# A minibinder at the surface of ALG13

The starting design was a 73-residue minibinder that laid its four strands and one helix against the UDP-N-acetylglucosamine transferase subunit ALG13 from the CS clade. All structures and changes in binding were computed, not measured.

Target: MPANERAVFVTVGTTKFETLVERVDSLELLRALKDKGYTKLVIQKGNGSYCPSVIVPKGQTKGTTEGVDVEYFDYSPSLAAYITSAALVISHAGSGSIFETLTAGVPLIVVPNPLLMDNHQVELGEQLAAMGHLVSAAPEQLLAAVRSFDPARLKPYVKGSAAGMAAAIDKQLGFTP

Starting binder: MRPLKVIEVELSENPRKVSEKEAEKIVENVVAYYMGVPVKSVSLDKDGDYAFVYVKTETTFFVFMIPRSVVID

Computed backbone of the complex, before any changes:
């Protein structure tokens, strides 16, 4: 297993979020991460045309820049290992990514895509941030959010209980004789 | 801001498969029944291993997490 690796995982899921990829492709952000003890940055960028070229040598998908190992890729069949092994996840505002990360107990910064403003997802992210479970930052606020980030201030996420409703939904969806 | 309730639905063995519209309607009806109030909005989004069903009443914002495999196009 990698010894003493403290990875930051950036994910856009199945969306195009070139603004986030551009913002993380930044020496200032990389230095902010390094100053907080992160040793690796992994960027899952999706199918956008922008490829990191500031923090990764042009034409390459991996490199070491200022002592931080950096890599990027478009897609993986599963992001679970990237999330569970990360010391920090920086994610688009997809609900699947949010809850997978929170359930794994991994510190989370959510970056909503202003071009894909789904009212329900935006409200979910804002409420979780207000409850202290994650940090939400617009793309232009990401550097400041990273600089001020303190995972010790995050409250552990625990799903609410509505056993009656869950059981009723299960009955409607379950196999019945 | 309405209080948020996130509910993971654990399904019994051999769940039947339903359309997105049917899943929305099932969840909407259950929420309306248990809360005793009208549902203001329902929507569904599939992401990762789940179908997320968002339900708003006047007082509460519900997010139900249903296994994605049960909800078909």
């Amino acid at each position: 297993m990698p010894a003493n690796e403290r990875a930051v995982f950036v994910t856009v899921g199945t969306t195009k979020f070139e603004t986030l990829v551009e913002r993380v492709d930044s020496l200032e952000l990389l230095r902010a991460l390094k100053d907080k003890g992160y040793t690796k940055l992994v960027i899952q960028k999706g199918n956008g045309s922008y490829c990191p070229s500031v923090i990764v040598p042009k034409g390459q998908t991996k490199g070491t820049t200022e002592g931080v190992d950096v890599e990027y890729f478009d897609y993986s069949p599963s992001l679970a290992a990237y999330i569970t092994s990360a010391a920090l996840v920086i994610s688009h505002a997809g609900s699947g990514s949010i809850f997978e990360t929170l359930t794994a107990g991994v510190p989370l910064i959510v970056v909503p895509n202003p071009l894909l403003m789904d009212n329900h997802q935006v409200e979910l992210g804002e409420q979780l941030a207000a409850m202290g479970h994650l940090v939400s930052a617009a793309p232009e606020q990401l550097l400041a959010a990273v600089r001020s980030f303190d995972p010790a201030r995050l409250k552990p996420y625990v799903k609410g209980s509505a056993a009656g409703m869950a059981a009723a939904i299960d009955k409607q969806l379950g196999f019945t004789p | 801001m309405r209080p948020l309730k996130v509910i993971e639905v654990e399904l019994s063995e051999n769940p039947r498969k339903v359309s997105e519209k049917e899943a929305e309607k099932i969840v909407e009806n259950v929420v309306a029944y248990y809360m005793g109030v009208p549902v203001k909005s329902v929507s569904l989004d599939k992401d990762g291993d789940y179908a997320f069903v968002y339900v708003k009443t006047e007082t509460t914002f519900f997010v139900f997490m249903i296994p994605r495999s049960v909800v078909i196009d």

Residues numbered above 73 are the target's, and the rest are the binder's unless stated otherwise. The binder's strands covered Ser95, Phe99 and the helix bearing His120 and Leu124, while its N-terminal loop ran past Gln127. Its helix and the preceding loop met the target from Gly164 to Phe175.

## The loops and first strand

The first mutant combined the loop swaps Leu11Arg and Glu13Ala with Val63Ala in strand 4, and was inferior to the start by the score. Leu11 had rested on Asp170 and Leu173, Val63 had grazed Leu124, and Glu13 had lacked a steady partner. The mutant could not be placed reliably, so lost hydrophobic packing is only a possible cause.

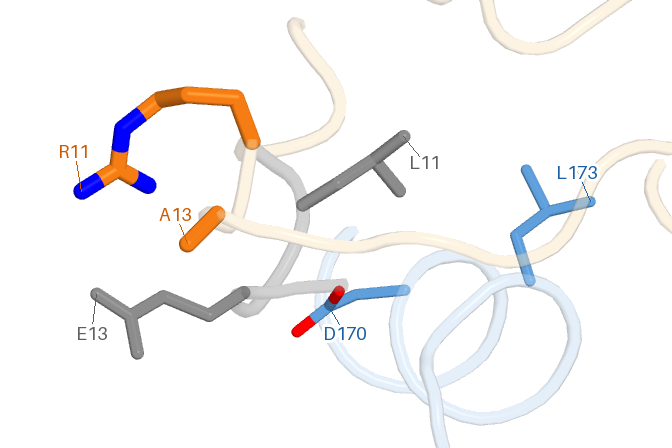
Leu11Arg and Glu13Ala near Asp170 and Leu173, with old side chains gray, new ones orange and target residues blue. Each close-up shows one of several predicted models, with close polar atoms joined by dashes; the description keeps to bonds found in a majority of the models.

Pro3Lys, in the N-terminal loop, proved far superior by the score. Proline had only brushed Gln127, whereas lysine lay against Ala130. Met1 gained Glu126 and Val6 gained Leu128 and Met131, although Leu4 and Ile7 gave up some packing. Removing the rigid proline may have let the segment settle differently. This mutant became the working design.

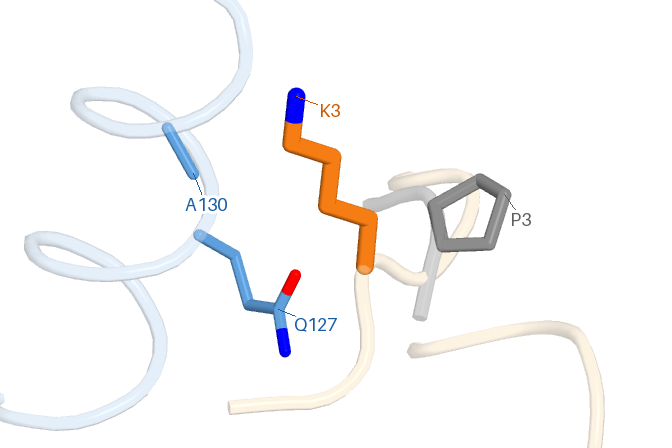
Pro3Lys beside target Gln127 and Ala130.

With Glu8Asp in strand 1, the score was far inferior to the working design's. Glutamate had touched Phe99 and Lys159 and hydrogen-bonded to Tyr157. Aspartate formed a salt bridge with Lys159 but lost the other partners, suggesting that charge could not substitute for reach.

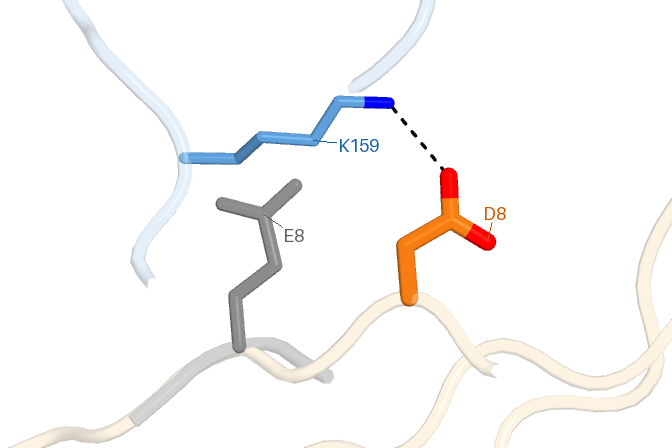
Glu8Asp beside target Lys159.

## The sheet and its neighbouring loops

Phe52Ile, in strand 3, was far inferior by the score. The flat ring had covered Ser95 and Gly96, but branched isoleucine reached only Ser95. A ring probably suits the shallow surface at a glycine, although contacts near the binder's N-terminus also shifted.

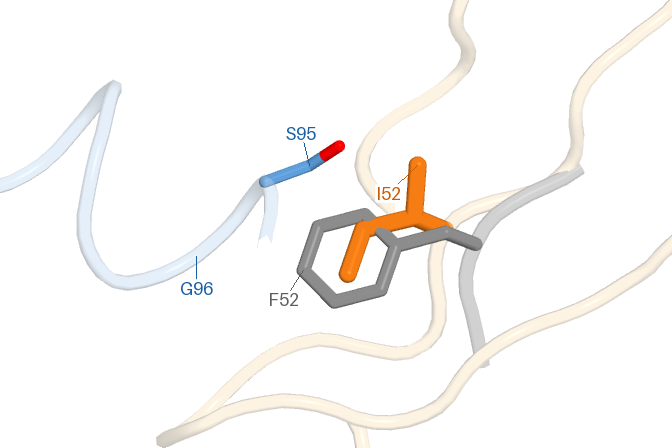
Phe52Ile with target Ser95 and Gly96.

Lys5Glu and Glu8Asp in strand 1, together with Met65Ala in strand 4, gave a far inferior score. Previously unengaged, position 5 now grazed Gly160. Asp8 again held only Lys159, and Ala65 lost methionine's light touch on Phe99. Since Glu8Asp had been costly alone, the other swaps could not be judged.

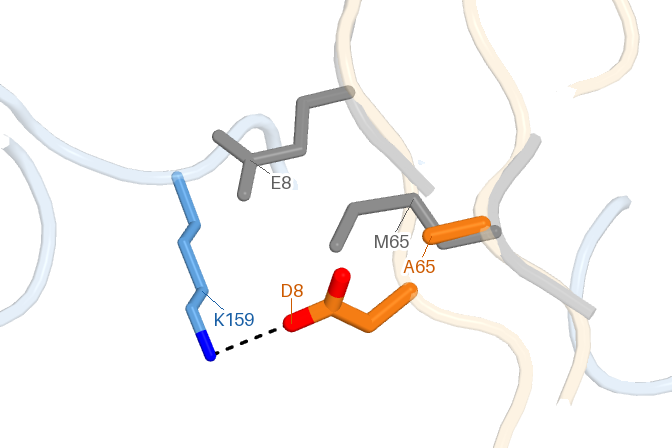
Glu8Asp and Met65Ala, shown with target Lys159.

The loop swaps Met1Trp, Lys3Trp and Asn14Val made a mutant far inferior by the score. Trp1 lost Glu126 and scarcely reached Gln127, Trp3 left Ala130, and Val14 loosened against Gly174 and Phe175. Backbone hydrogen bonds from Arg2 and Leu4 to Gln127 also disappeared, perhaps because the bulky rings displaced the loop.

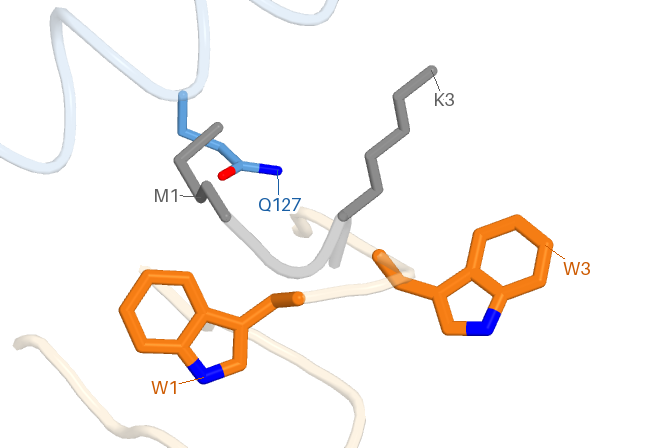
Met1Trp and Lys3Trp near target Gln127.

Val6Met in strand 1, Ser12Asn in the following loop and Tyr54Ser in strand 3 were together far inferior. Position 6 moved from Leu128 and Met131 to Phe99, Leu124 and Tyr157. Asn12 kept the backbone hydrogen bond to Asp170 but lost serine's side-chain bond and its packing on Phe175. Ser54 bonded to His120 instead of Ser95. The whole binder shifted, obscuring each swap's share.

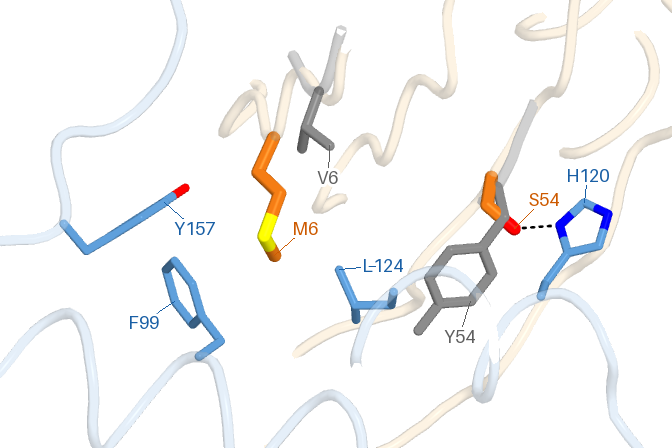
Val6Met and Tyr54Ser among target Phe99, His120, Leu124 and Tyr157.

## The helix and the strands beside it

For Glu20Arg, in the binder's helix, the score was far inferior. Neither side chain touched the target steadily, so local contacts do not explain the cost of reversing the charge. Farther away, Met1, Lys3 and Val6 lost packing.

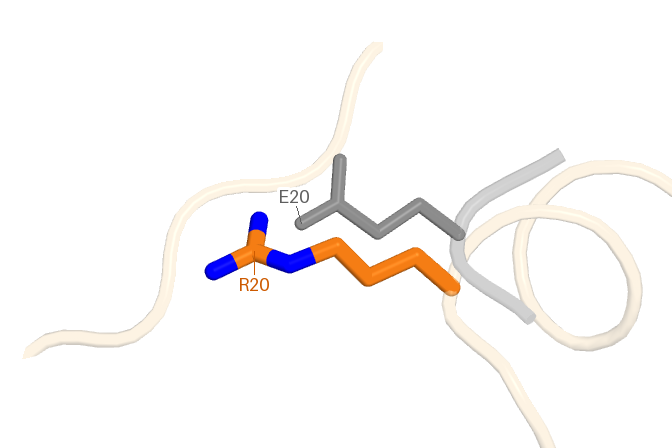
Glu20Arg, with no target residue near enough to draw.

Combining Asp47Asn, Phe52Tyr and Phe62Trp across strands 2 to 4 produced a far inferior score. Asp47 had skimmed Gly94 and Gln121, Phe52 had covered Ser95 and Gly96, and Phe62 had leaned on Met165. No dependable placement emerged. The enlarged aromatics may have crowded the interface, but the lost charge could also have mattered.

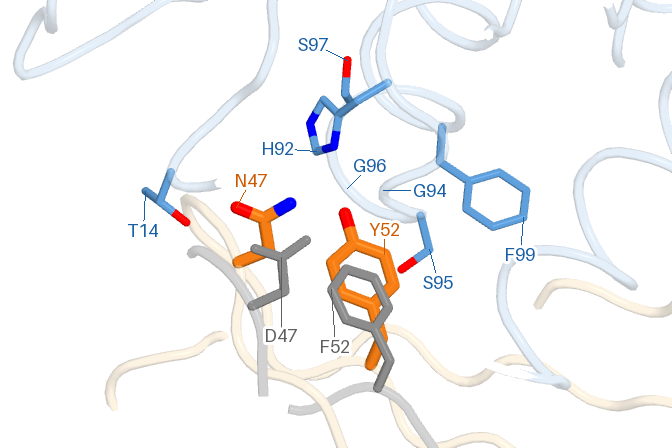
Phe52Tyr and Asp47Asn near the target's Thr14, His92, Gly94, Ser95, Gly96 and Phe99.

A mutant carrying Glu8Ile, Ser12Arg and the helix swap Val30Tyr was far inferior by the score. Ile8 touched Phe99 and Tyr157 but could not hydrogen-bond through its side chain, and Arg12 lost serine's side-chain bond to Asp170. Tyr30 traded Met165 for Gln172, while Val27, Tyr34 and Met35 each lost a contact, as though the larger residue had propped the helix away.

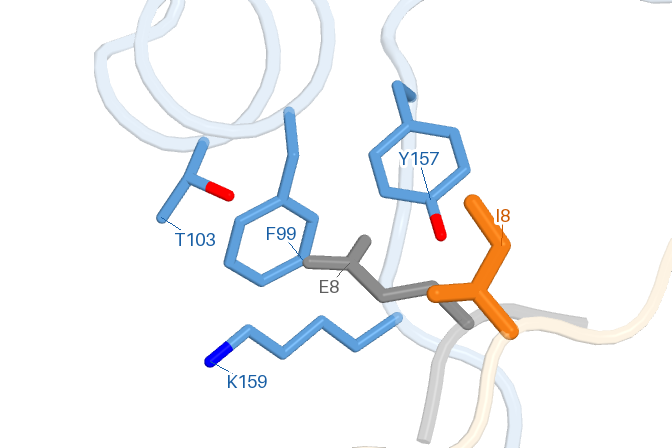
Glu8Ile among target Phe99, Thr103, Tyr157 and Lys159.

The strand swaps Val6Ile, Ser41Gly and Ile66Leu came out far inferior. Val6 had nestled against Leu128 and Met131, Ser41 had hydrogen-bonded to His120, and Ile66 had met Leu173. Glycine removes a hydroxyl and can loosen a strand, but the mutant's position was too uncertain to establish a cause.

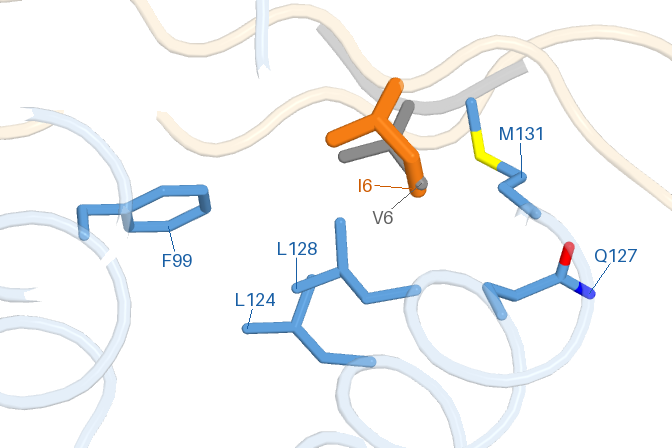
Val6Ile among target Phe99, Leu124, Gln127, Leu128 and Met131.

Tyr33Lys and Tyr34Phe in the helix, with Thr60His in strand 4, were superior by the score. Phe34 gave up tyrosine's hydrogen bond to the Gly164 backbone but still covered Gly164, Met165 and Ala168, so this nonpolar patch apparently did not need the hydroxyl. Positions 33 and 60 had no steady partner before or after, and Val6 exchanged Met131 for Leu124. No single swap can be credited, and all three joined Lys3 in the working design.

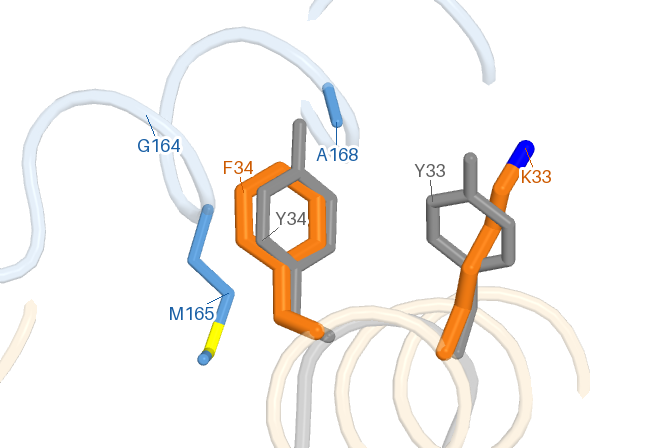
Tyr34Phe and Tyr33Lys, shown with target Gly164, Met165 and Ala168.

## Around target Ser95, Phe99 and Glu123

Glu13Phe and Val18Leu in the loop before the helix, plus Lys56His in strand 3, were far inferior to the updated working design. Phe13 pressed more closely on Phe175 and Leu18 retained Leu173, but Asn14 and Arg16 lost contacts. His56 replaced the salt bridge to Glu123 with a hydrogen bond. Being mostly neutral, histidine may have been a poorer partner for that acid.

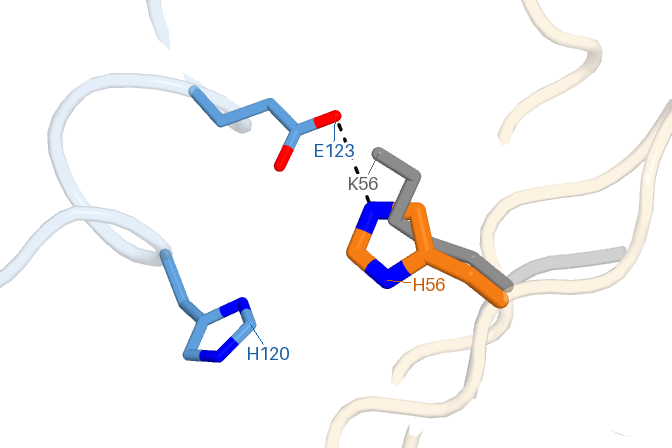
Lys56His beside target His120 and Glu123.

By the score, Tyr54Ile in strand 3 was inferior. Tyrosine had hydrogen-bonded to Ser95 and lain against both it and His120, whereas isoleucine merely grazed Ser95 and Leu124. Like serine earlier, it seemed too short to span the site.

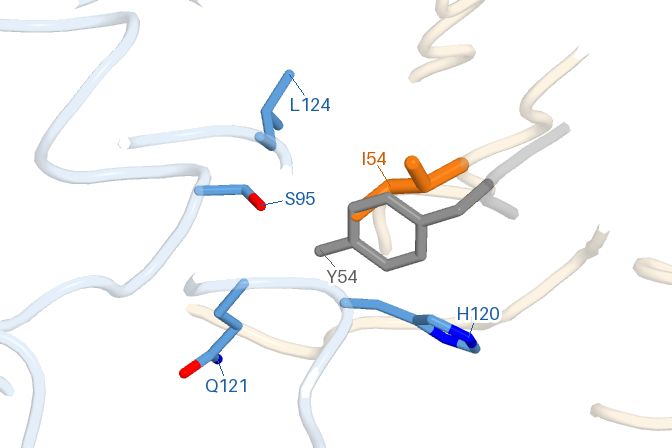
Tyr54Ile among target Ser95, His120, Gln121 and Leu124.

Val63Tyr, in strand 4, returned a far inferior score. Valine had sat against the hydrophobic Phe99 and Leu124, and the mutant had no trustworthy bound arrangement. A large ring with a polar tip probably did not fit there.

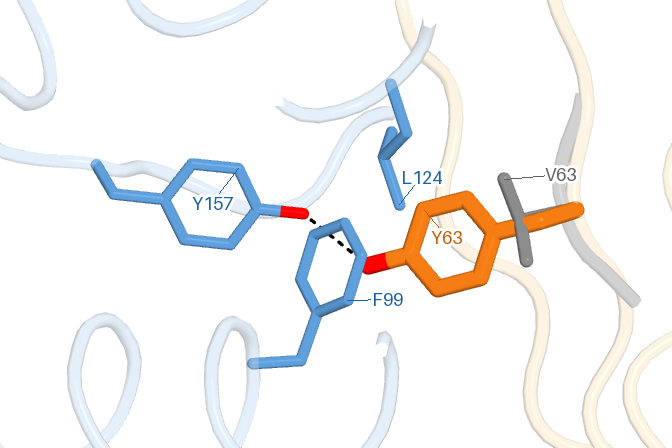
Val63Tyr with target Phe99, Leu124 and Tyr157.

On the same strand, Met65Gln was far inferior by the score. Methionine had just reached Phe99, while the more polar glutamine had no steady partner. Lys3 also lost a hydrogen bond to the Ala130 backbone, and Glu8 its packing on Lys159. A nonpolar side chain may be preferred, though so faint a contact hardly explains so large a change.

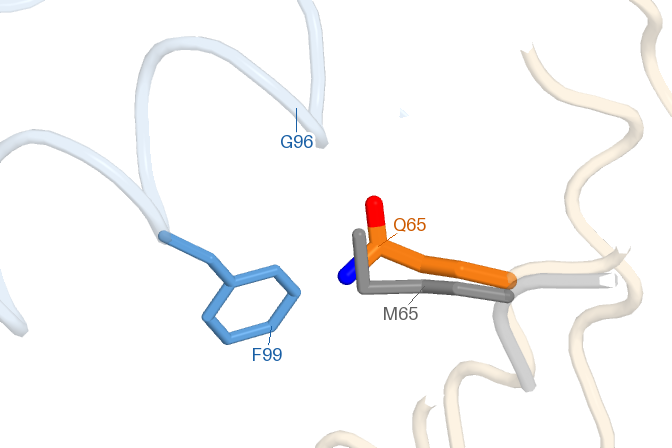
Met65Gln near target Gly96 and Phe99.

## The whole interface

The best design carried Pro3Lys, Tyr33Lys, Tyr34Phe and Thr60His. It was far superior to the start by the score, and its interface was predicted with confidence.

Final binder: MRKLKVIEVELSENPRKVSEKEAEKIVENVVAKFMGVPVKSVSLDKDGDYAFVYVKTETHFFVFMIPRSVVID

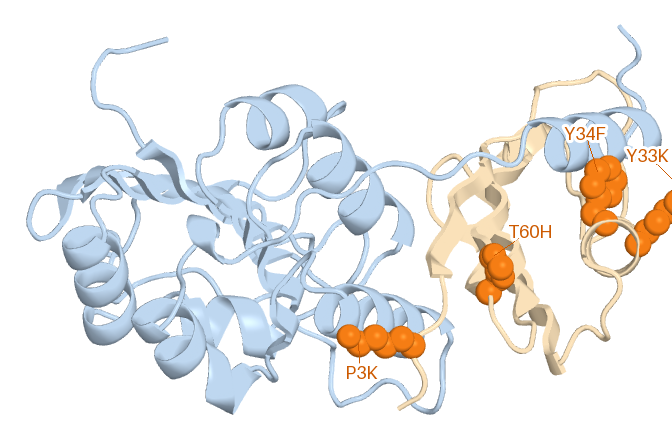
The final complex, with the target pale blue, the binder pale orange and side chains that differ from the start as orange spheres.

For this target, the predictions favored lysine over proline at binder position 3, beside Ala130, and a glutamate at 8 that reached Phe99 and Tyr157. Across the sheet they favored the rings of Phe52 and Tyr54 around Ser95, compact Val63 against Phe99 and Leu124, and methionine at 65. Less directly, combined swaps supported Ser12 bonding to Asp170, positive Lys56 opposite Glu123, and nonpolar Val30 and Phe34 against Met165 and Ala168. The predictions argued against shortening Glu8, replacing the rings at 52 or 54 with isoleucine, putting tyrosine at 63, making 65 polar, or reversing the charge at 20.